User: What is the target?

Model: It is a Flavobacterium protein containing a response regulator receiver domain, and the sequence may cover just that domain.

User: The binder is a 78-residue minibinder, and these are the sequences.

Target: MVFYADDDGDDLEVFTDIVSGLGRKVMTFSYGDALISQLKNPPPAAGIIFLDINMPLRSGFDILEEIRAAEHWRDLPVVMLSTSDNPDNVKKCMMLGANFYICKSPNFKKLSQSISRALTINWEVFQPSEKEFFCT

Starting design: MSPERRARVERILREYLEAVRRGDTGIDPRDLLDILDDEQKDYLYELGTRGKRGDSNPRVREFIRRLFRLYRAWYAAQ

Here is the predicted structure of the unmutated complex.
Amino acid sequence: MVFYADDDGDDLEVFTDIVSGLGRKVMTFSYGDALISQLKNPPPAAGIIFLDINMPLRSGFDILEEIRAAEHWRDLPVVMLSTSDNPDNVKKCMMLGANFYICKSPNFKKLSQSISRALTINWEVFQPSEKEFFCT
Amino acid sequence: MSPERRARVERILREYLEAVRRGDTGIDPRDLLDILDDEQKDYLYELGTRGKRGDSNPRVREFIRRLFRLYRAWYAAQ
Repeated sequence: MVFYADDDGDDLEVFTDIVSGLGRKVMTFSYGDALISQLKNPPPAAGIIFLDINMPLRSGFDILEEIRAAEHWRDLPVVMLSTSDNPDNVKKCMMLGANFYICKSPNFKKLSQSISRALTINWEVFQPSEKEFFCT
Repeated sequence: MSPERRARVERILREYLEAVRRGDTGIDPRDLLDILDDEQKDYLYELGTRGKRGDSNPRVREFIRRLFRLYRAWYAAQ
């Protein structure tokens, strides 16, 4: 199951359309702690997690830190999906242990391609450089 | 796509959004999408995504939401 947390309902809808169009099942969450609650109470279990950074209550950074601190979830693929291309945010996500960073493209085809790539990466062997970590 | 073709998409979107903001009736996002070619449709979506951040008018936001759903349905059918 693909999990996605973002407080923007329009972004949740777009993501769902893209992922469902790729033949994958998706569950969306309007805030990070709802995603955490679902992780604690499977089924469904997450196979990959997408996180927006700017969310109310706790940020995507905070959620990423919690996921990486829990031994049971430590190896879950986590992809950051954010409007920001700020290098400091990208580096922070990489240091906190995110697997990949997608800057949300306003171009639908580019956004779809970036998400599709994240869904096809073999995360067990993907060890990106800083340049490979950031998908534009 | 030429600057002239981009400018046409920008002008048309602006005219529709102003009509929606005024509260004009019969402003259908389907009509807007139907007069654009494939490349212009992609550009229209891009413009709307960038412009979404700056408009608090609920009629405009709903129009853009409807327009985007139509665009994604069209895109999926290609």

Where is the site?

Model: One side is acidic: the target's Asp8, in a loop, and Asp10, Asp11, Glu13 and Asp17, in a helix that also offers Val14. The rest comprises loop residues Thr83, Lys104, Ser105, Pro106 and Asn107, followed by helical Phe108 and Lys109. The binder faces it with helices 3 and 4.

All structures and binding effects here are computed rather than measured, and may be mistaken. Each step modifies the working design, the best so far, and only improvements carry forward.

User: In which direction does p.Glu46Trp shift affinity?

Model: Downward; predicted affinity drops sharply. The binder's Glu46, in helix 3, rests against the target's Pro106. With tryptophan, no reliable bound arrangement emerges. Aromatic rings often stack well on proline, but this one may be too bulky for the space.

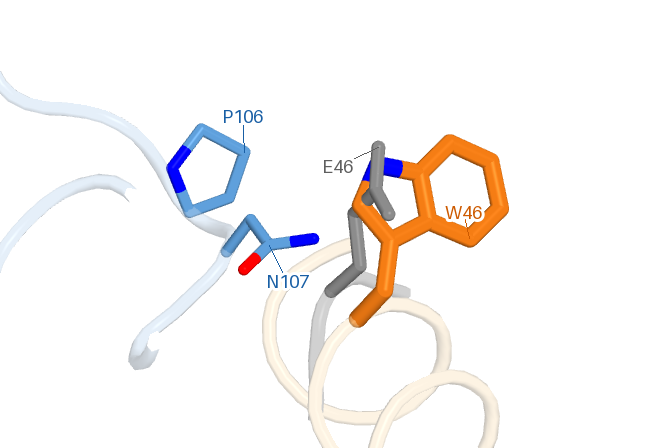
The p.Glu46Trp substitution beside the target's Pro106 and Asn107, with the old side chain gray, the new one orange and target residues blue. Only one of the repeated predictions is pictured each time, with dashes for its possible hydrogen bonds; the text counts only contacts that most of the models share.

User: Is binding preserved in the p.Thr49Trp variant?

Model: No, it is predicted to be greatly reduced. The binder's Thr49 lies a turn further along helix 3, also against the target's Pro106, and the variant cannot be placed with confidence. A small side chain probably lets the helix approach this loop more closely than tryptophan can.

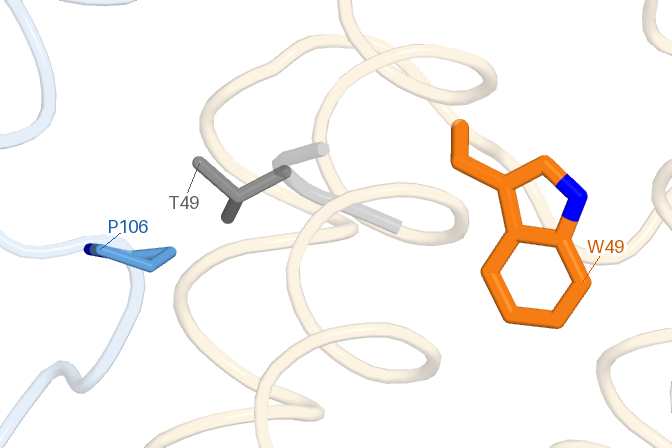
The p.Thr49Trp variant laid onto the earlier design's pose, with the target's Pro106.

User: Would you expect p.Arg65His to help the binder engage the target?

Model: No, it should hinder engagement. The binder's Arg65, in helix 4, forms a salt bridge with the target's Asp10. Histidine is shorter and mostly uncharged, so it likely cannot maintain that pairing, and the docking becomes uncertain.

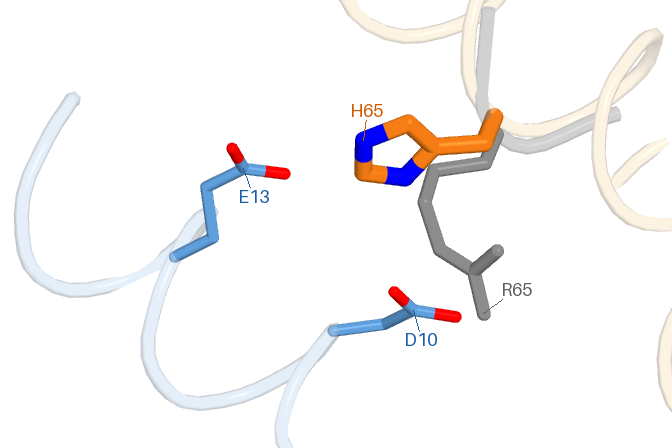
The p.Arg65His substitution near the target's Asp10 and Glu13.

User: Does p.Lys52Arg represent an improvement?

Model: Yes, a predicted improvement, and it joins the working design. The binder's Lys52, in helix 3, pairs with the target's Asp8 and Asp11; arginine keeps both and adds Asp10. Its broad guanidinium group plausibly suits clustered carboxylates. Next door, the binder's Arg53 gains a salt bridge to the target's Asp11, though it also approaches the like-charged Lys104.

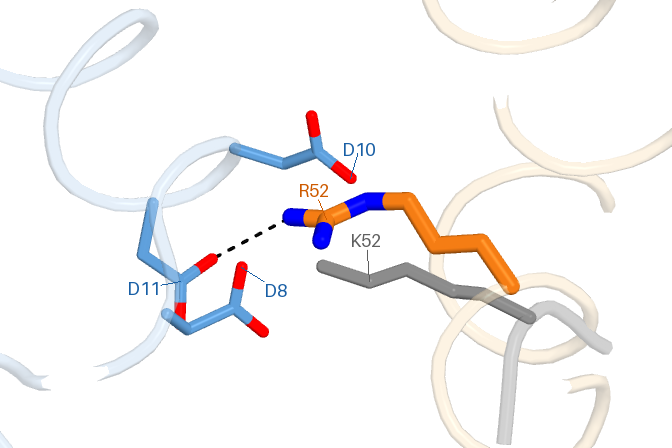
The p.Lys52Arg substitution with the target's Asp8, Asp10 and Asp11.

User: Which way does p.Glu4Ala move affinity?

Model: Downward, and steeply, in the prediction. The binder's Glu4, in helix 1, has no lasting contact with the target, yet the alanine variant has no dependable placement. The contacts do not explain this.

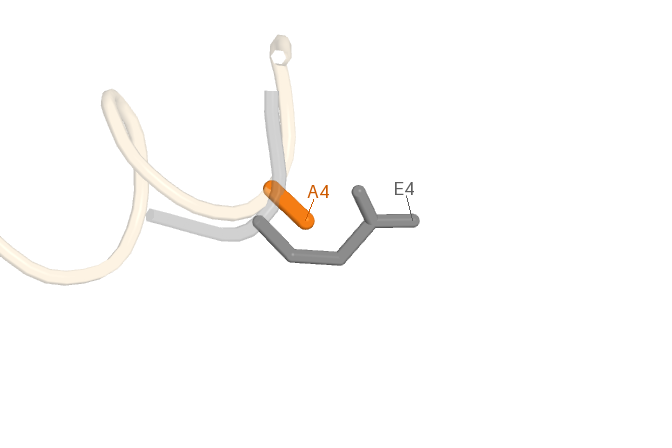
The p.Glu4Ala substitution, with no target residue close enough to draw.

User: Is binding preserved with p.Thr25Pro and p.Tyr75His together?

Model: No, modelled binding is much weaker. Binder position 25, in a loop, stays clear of the target either way. In helix 4, His75 lies against the target's Phe108 and Lys109 as tyrosine does, and the binder's Asp42 even gains a salt bridge to Lys109. The smaller, more polar ring may cover that surface less well, or proline may distort the loop; this step cannot separate them.

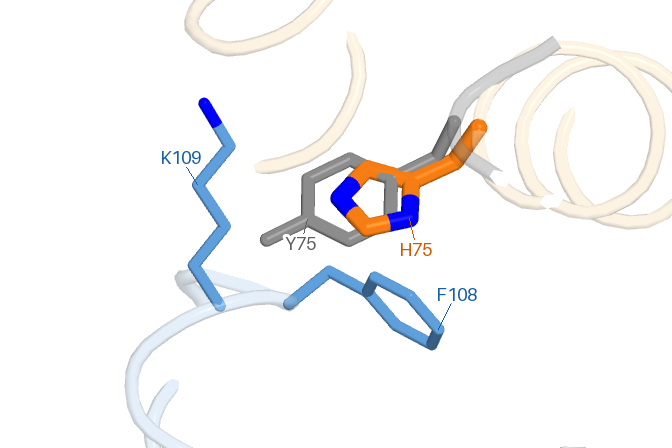
The p.Tyr75His substitution with the target's Phe108 and Lys109.

User: Should p.Arg50Ala with p.Arg53Tyr help engagement?

Model: No, the pair should hinder it severely. In binder helix 3, Arg50 leans on the target's Pro106, while Arg53 touches Thr83 and pairs with Asp11. The variant finds no convincing fit. Alanine offers less packing surface and tyrosine replaces a charge with a bulky ring, so either could be responsible.

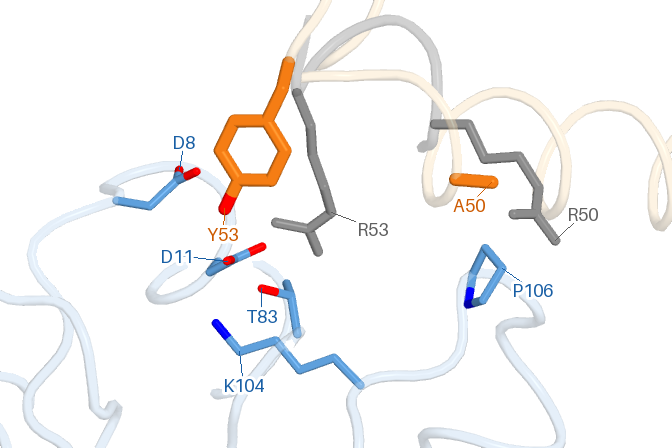
The p.Arg50Ala and p.Arg53Tyr variant laid onto the earlier design's pose, with the target's Asp8, Asp11, Thr83, Lys104 and Pro106.

User: Is p.Arg52Lys combined with p.Arg65Thr an improvement?

Model: No, a predicted regression. The binder's Lys52 still pairs with the target's Asp8, Asp10 and Asp11, so lysine can reach them all. Thr65 touches and hydrogen-bonds to the target's Asp10, but without arginine's salt bridge. The binder's Phe68 comes against that aspartate, while its Arg50 leaves the target's Pro106 and its Arg53 leaves Asp11 and Lys104. The result agrees with the earlier preference for arginine at both positions, without apportioning the loss.

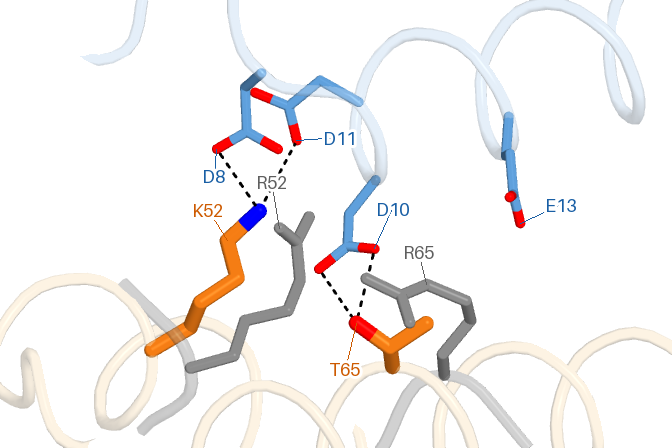
The p.Arg52Lys and p.Arg65Thr substitutions with the target's Asp8, Asp10, Asp11 and Glu13.

User: In which direction do p.Arg50Met and p.Arg72Tyr shift affinity?

Model: Downward; affinity likely falls a long way. The binder's Arg72, in helix 4, forms salt bridges with the target's Glu13 and Asp17 while lying against Val14 and Phe108. Tyrosine could supply packing but no positive charge. The complex is too uncertain to show whether the binder's Met50 keeps arginine's contact with the target's Pro106, and either substitution may contribute.

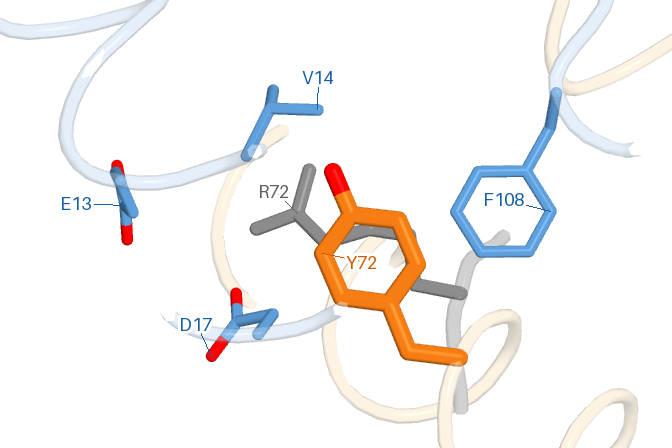
The p.Arg72Tyr substitution with the target's Glu13, Val14, Asp17 and Phe108.

User: Does binding survive p.Arg65Ala plus p.Arg72Met?

Model: No, it is expected to be heavily reduced. Together they remove the charges that pair with the target's Asp10, Glu13 and Asp17, and no clear binding mode remains. Methionine resembles arginine's nonpolar stem, but that seems insufficient, at least with the binder's Arg65 also gone.

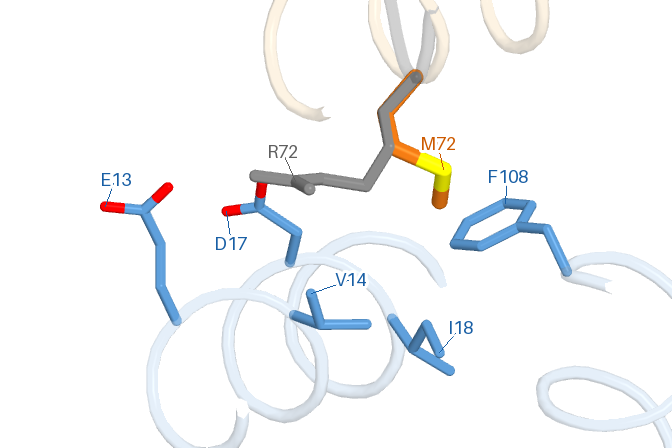
The p.Arg72Met substitution in the variant laid onto the earlier design's pose, with the target's Glu13, Val14, Asp17, Ile18 and Phe108.

User: Would you expect p.Tyr71Phe with p.Arg72Ile to help?

Model: No, they should strongly hinder engagement. The binder's Tyr71, in helix 4, sits against the target's Phe108. Phenylalanine keeps the ring, whereas isoleucine gives up Arg72's charge and reach. The variant's placement is unresolved. Losing Arg72 is the likelier cause, since every variant lacking it fares badly, though each carries another substitution too.

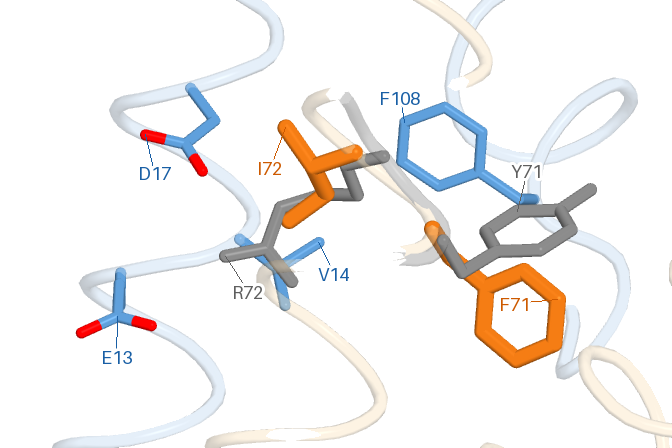
The p.Tyr71Phe and p.Arg72Ile variant laid onto the earlier design's pose, with the target's Glu13, Val14, Asp17 and Phe108.

User: Does p.Arg61Asn improve binding?

Model: No, it is a regression in the prediction. In the working design, Arg61 in helix 4 pairs with the target's Asp8 and Asp10. The short, neutral asparagine makes no lasting contact. Less positive charge near this acidic patch may account for the decline.

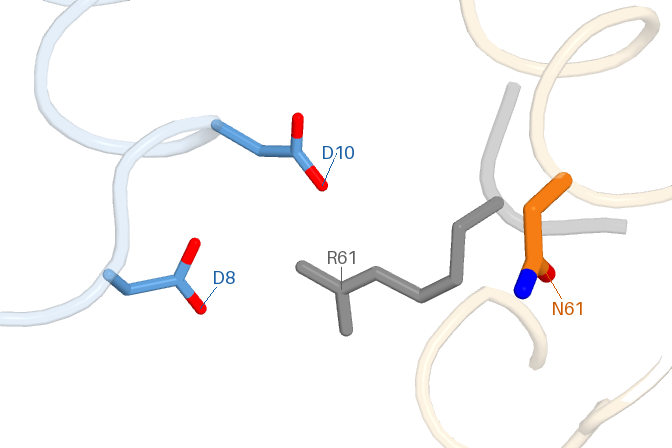
The p.Arg61Asn substitution with the target's Asp8 and Asp10.

User: Which way do p.Arg50Leu and p.Gly54Val move affinity?

Model: Upward; predicted affinity rises substantially, and both enter the working design. The binder's Leu50 rests on the target's Pro106 as arginine does, offering a wholly nonpolar partner for the ring. Val54 makes no steady target contact but might stiffen helix 3 by replacing flexible glycine. The binder's Arg53 now hydrogen-bonds to the backbone of the target's Lys104, losing both its Asp11 salt bridge and its close approach to Lys104's charge. Neither substitution can take the credit alone, and the methionine variant shows that a nonpolar residue at 50 is no guarantee.

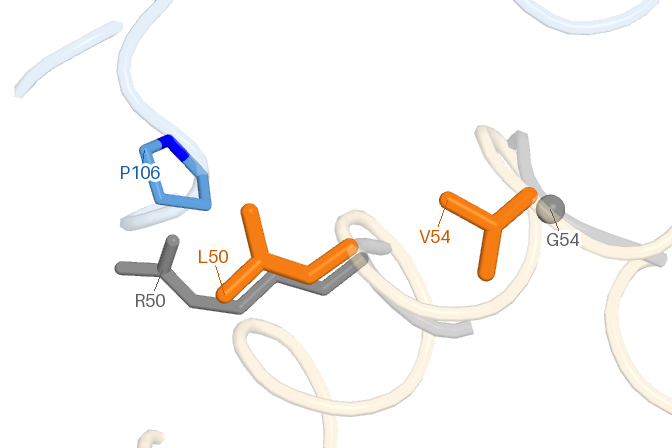
The p.Arg50Leu and p.Gly54Val substitutions with the target's Pro106.

User: Is binding preserved with p.Val20Ala and p.Phe68Met?

Model: Preserved and improved, according to the prediction, so the working design takes both. Neither binder position, 20 in helix 1 or 68 in helix 4, steadily touches the target before or after. The binder's Arg61 actually loses its salt bridges to the target's Asp8 and Asp10, so those pairings appear dispensable here. Altered packing within the binder is possible, but the contacts leave the gain unexplained.

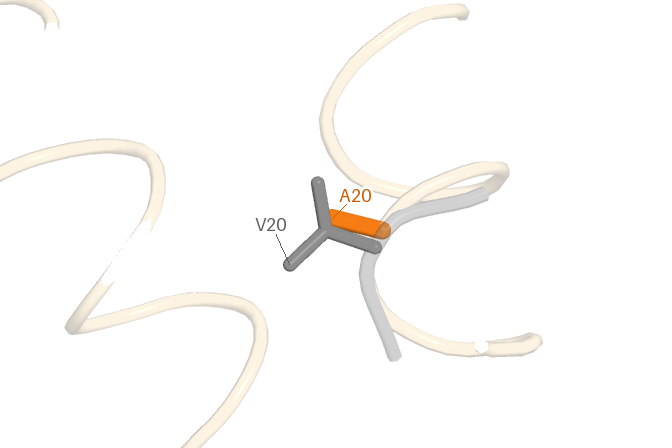
The p.Val20Ala substitution, with no target residue near enough to show.

User: Would p.Arg52Lys together with p.Arg53Lys help engagement?

Model: No, they should hinder it. The binder's Lys52 keeps the target's Asp8 and Asp10 but loses Asp11. Lys53 only grazes the target's Thr83 and lacks arginine's hydrogen bond to the Lys104 backbone. Net charge is unchanged, which suggests that arginine's reach and hydrogen bonding matter at one or both positions.

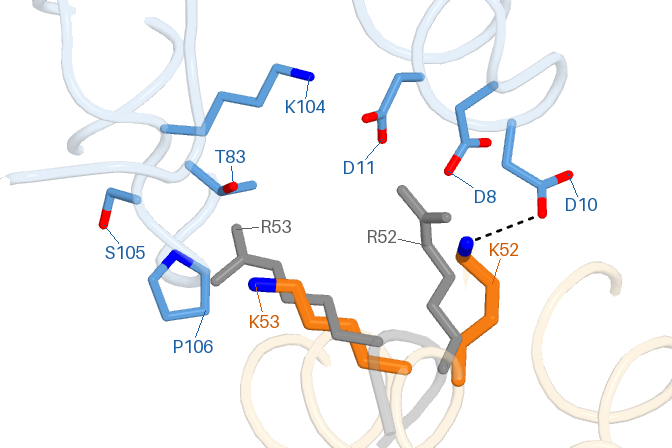
The p.Arg52Lys and p.Arg53Lys substitutions with the target's Asp8, Asp10, Asp11, Thr83, Lys104, Ser105 and Pro106.

User: Is p.Asp31Glu an improvement?

Model: No; predicted binding is neither better nor worse, so the working design keeps Asp31. This position in binder helix 2 has no steady target contact with either residue, and the charge stays the same.

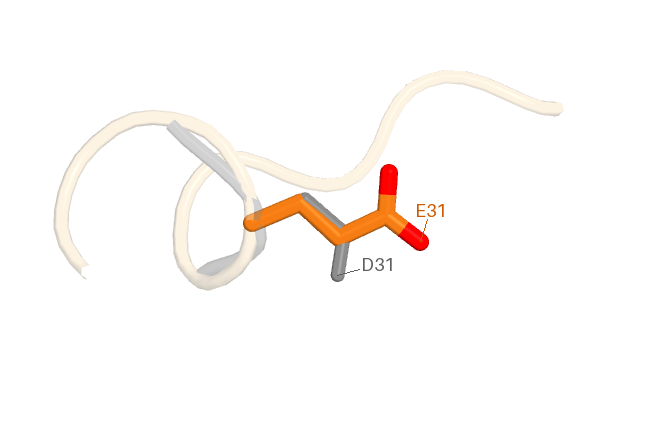
The p.Asp31Glu substitution, with no target residue within drawing range.

User: In which direction does p.Ile12Leu shift affinity?

Model: Neither; affinity is likely about unchanged, and Ile12 stays. Neither side chain engages the target from binder helix 1, and their similar size and nonpolar character probably make the exchange easy to accommodate.

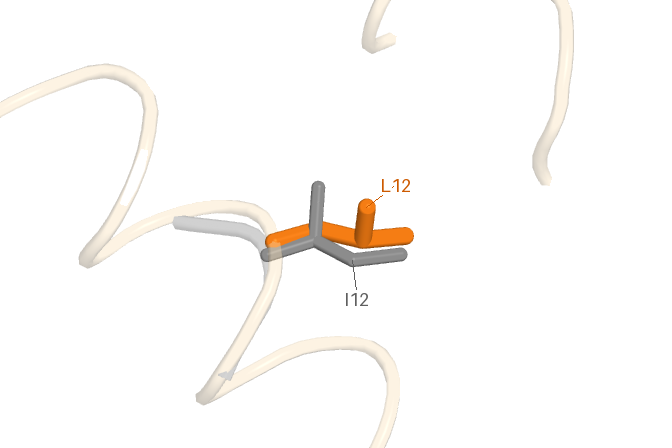
The p.Ile12Leu substitution, with no target residue close enough to draw.

User: Which design is best overall?

Model: The one carrying p.Val20Ala, p.Arg50Leu, p.Lys52Arg, p.Gly54Val and p.Phe68Met. It is predicted to bind far better than the starting design, with a confidently modelled interface.

Final design: MSPERRARVERILREYLEAARRGDTGIDPRDLLDILDDEQKDYLYELGTLGRRVDSNPRVREFIRRLMRLYRAWYAAQ

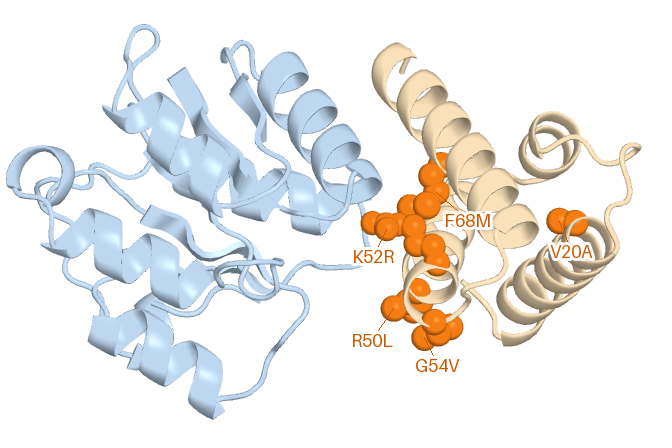
The whole final complex, with the target pale blue, the binder pale orange and side chains that differ from the start as orange spheres.

User: What does this target want from a binder?

Model: The predictions favor arginines along its acidic side: binder position 52 against the target's Asp8, Asp10 and Asp11, 65 against Asp10, and 72 against Glu13 and Asp17. The binder's Arg69 also pairs with the target's Glu13, and its Asp42 with Lys109, though neither is tested by substitution.

Around the target's Pro106, they favor the binder's Glu46, which also hydrogen-bonds to Asn107, a small Thr49, and Leu50, whose gain comes jointly with Val54. The binder's Arg53 suits the target's Thr83 and Lys104 backbone. Tyrosines at binder positions 45, 71 and 75 cover the target's Phe108.

They argue against tryptophan at binder position 46 or 49, neutral residues at 61, 65 or 72, and lysine in place of arginine at 52 and 53, although the evidence for 53 and 72 comes only from combined substitutions. They also favor caution away from the interface, where replacing the binder's Glu4 with alanine carries a large predicted cost.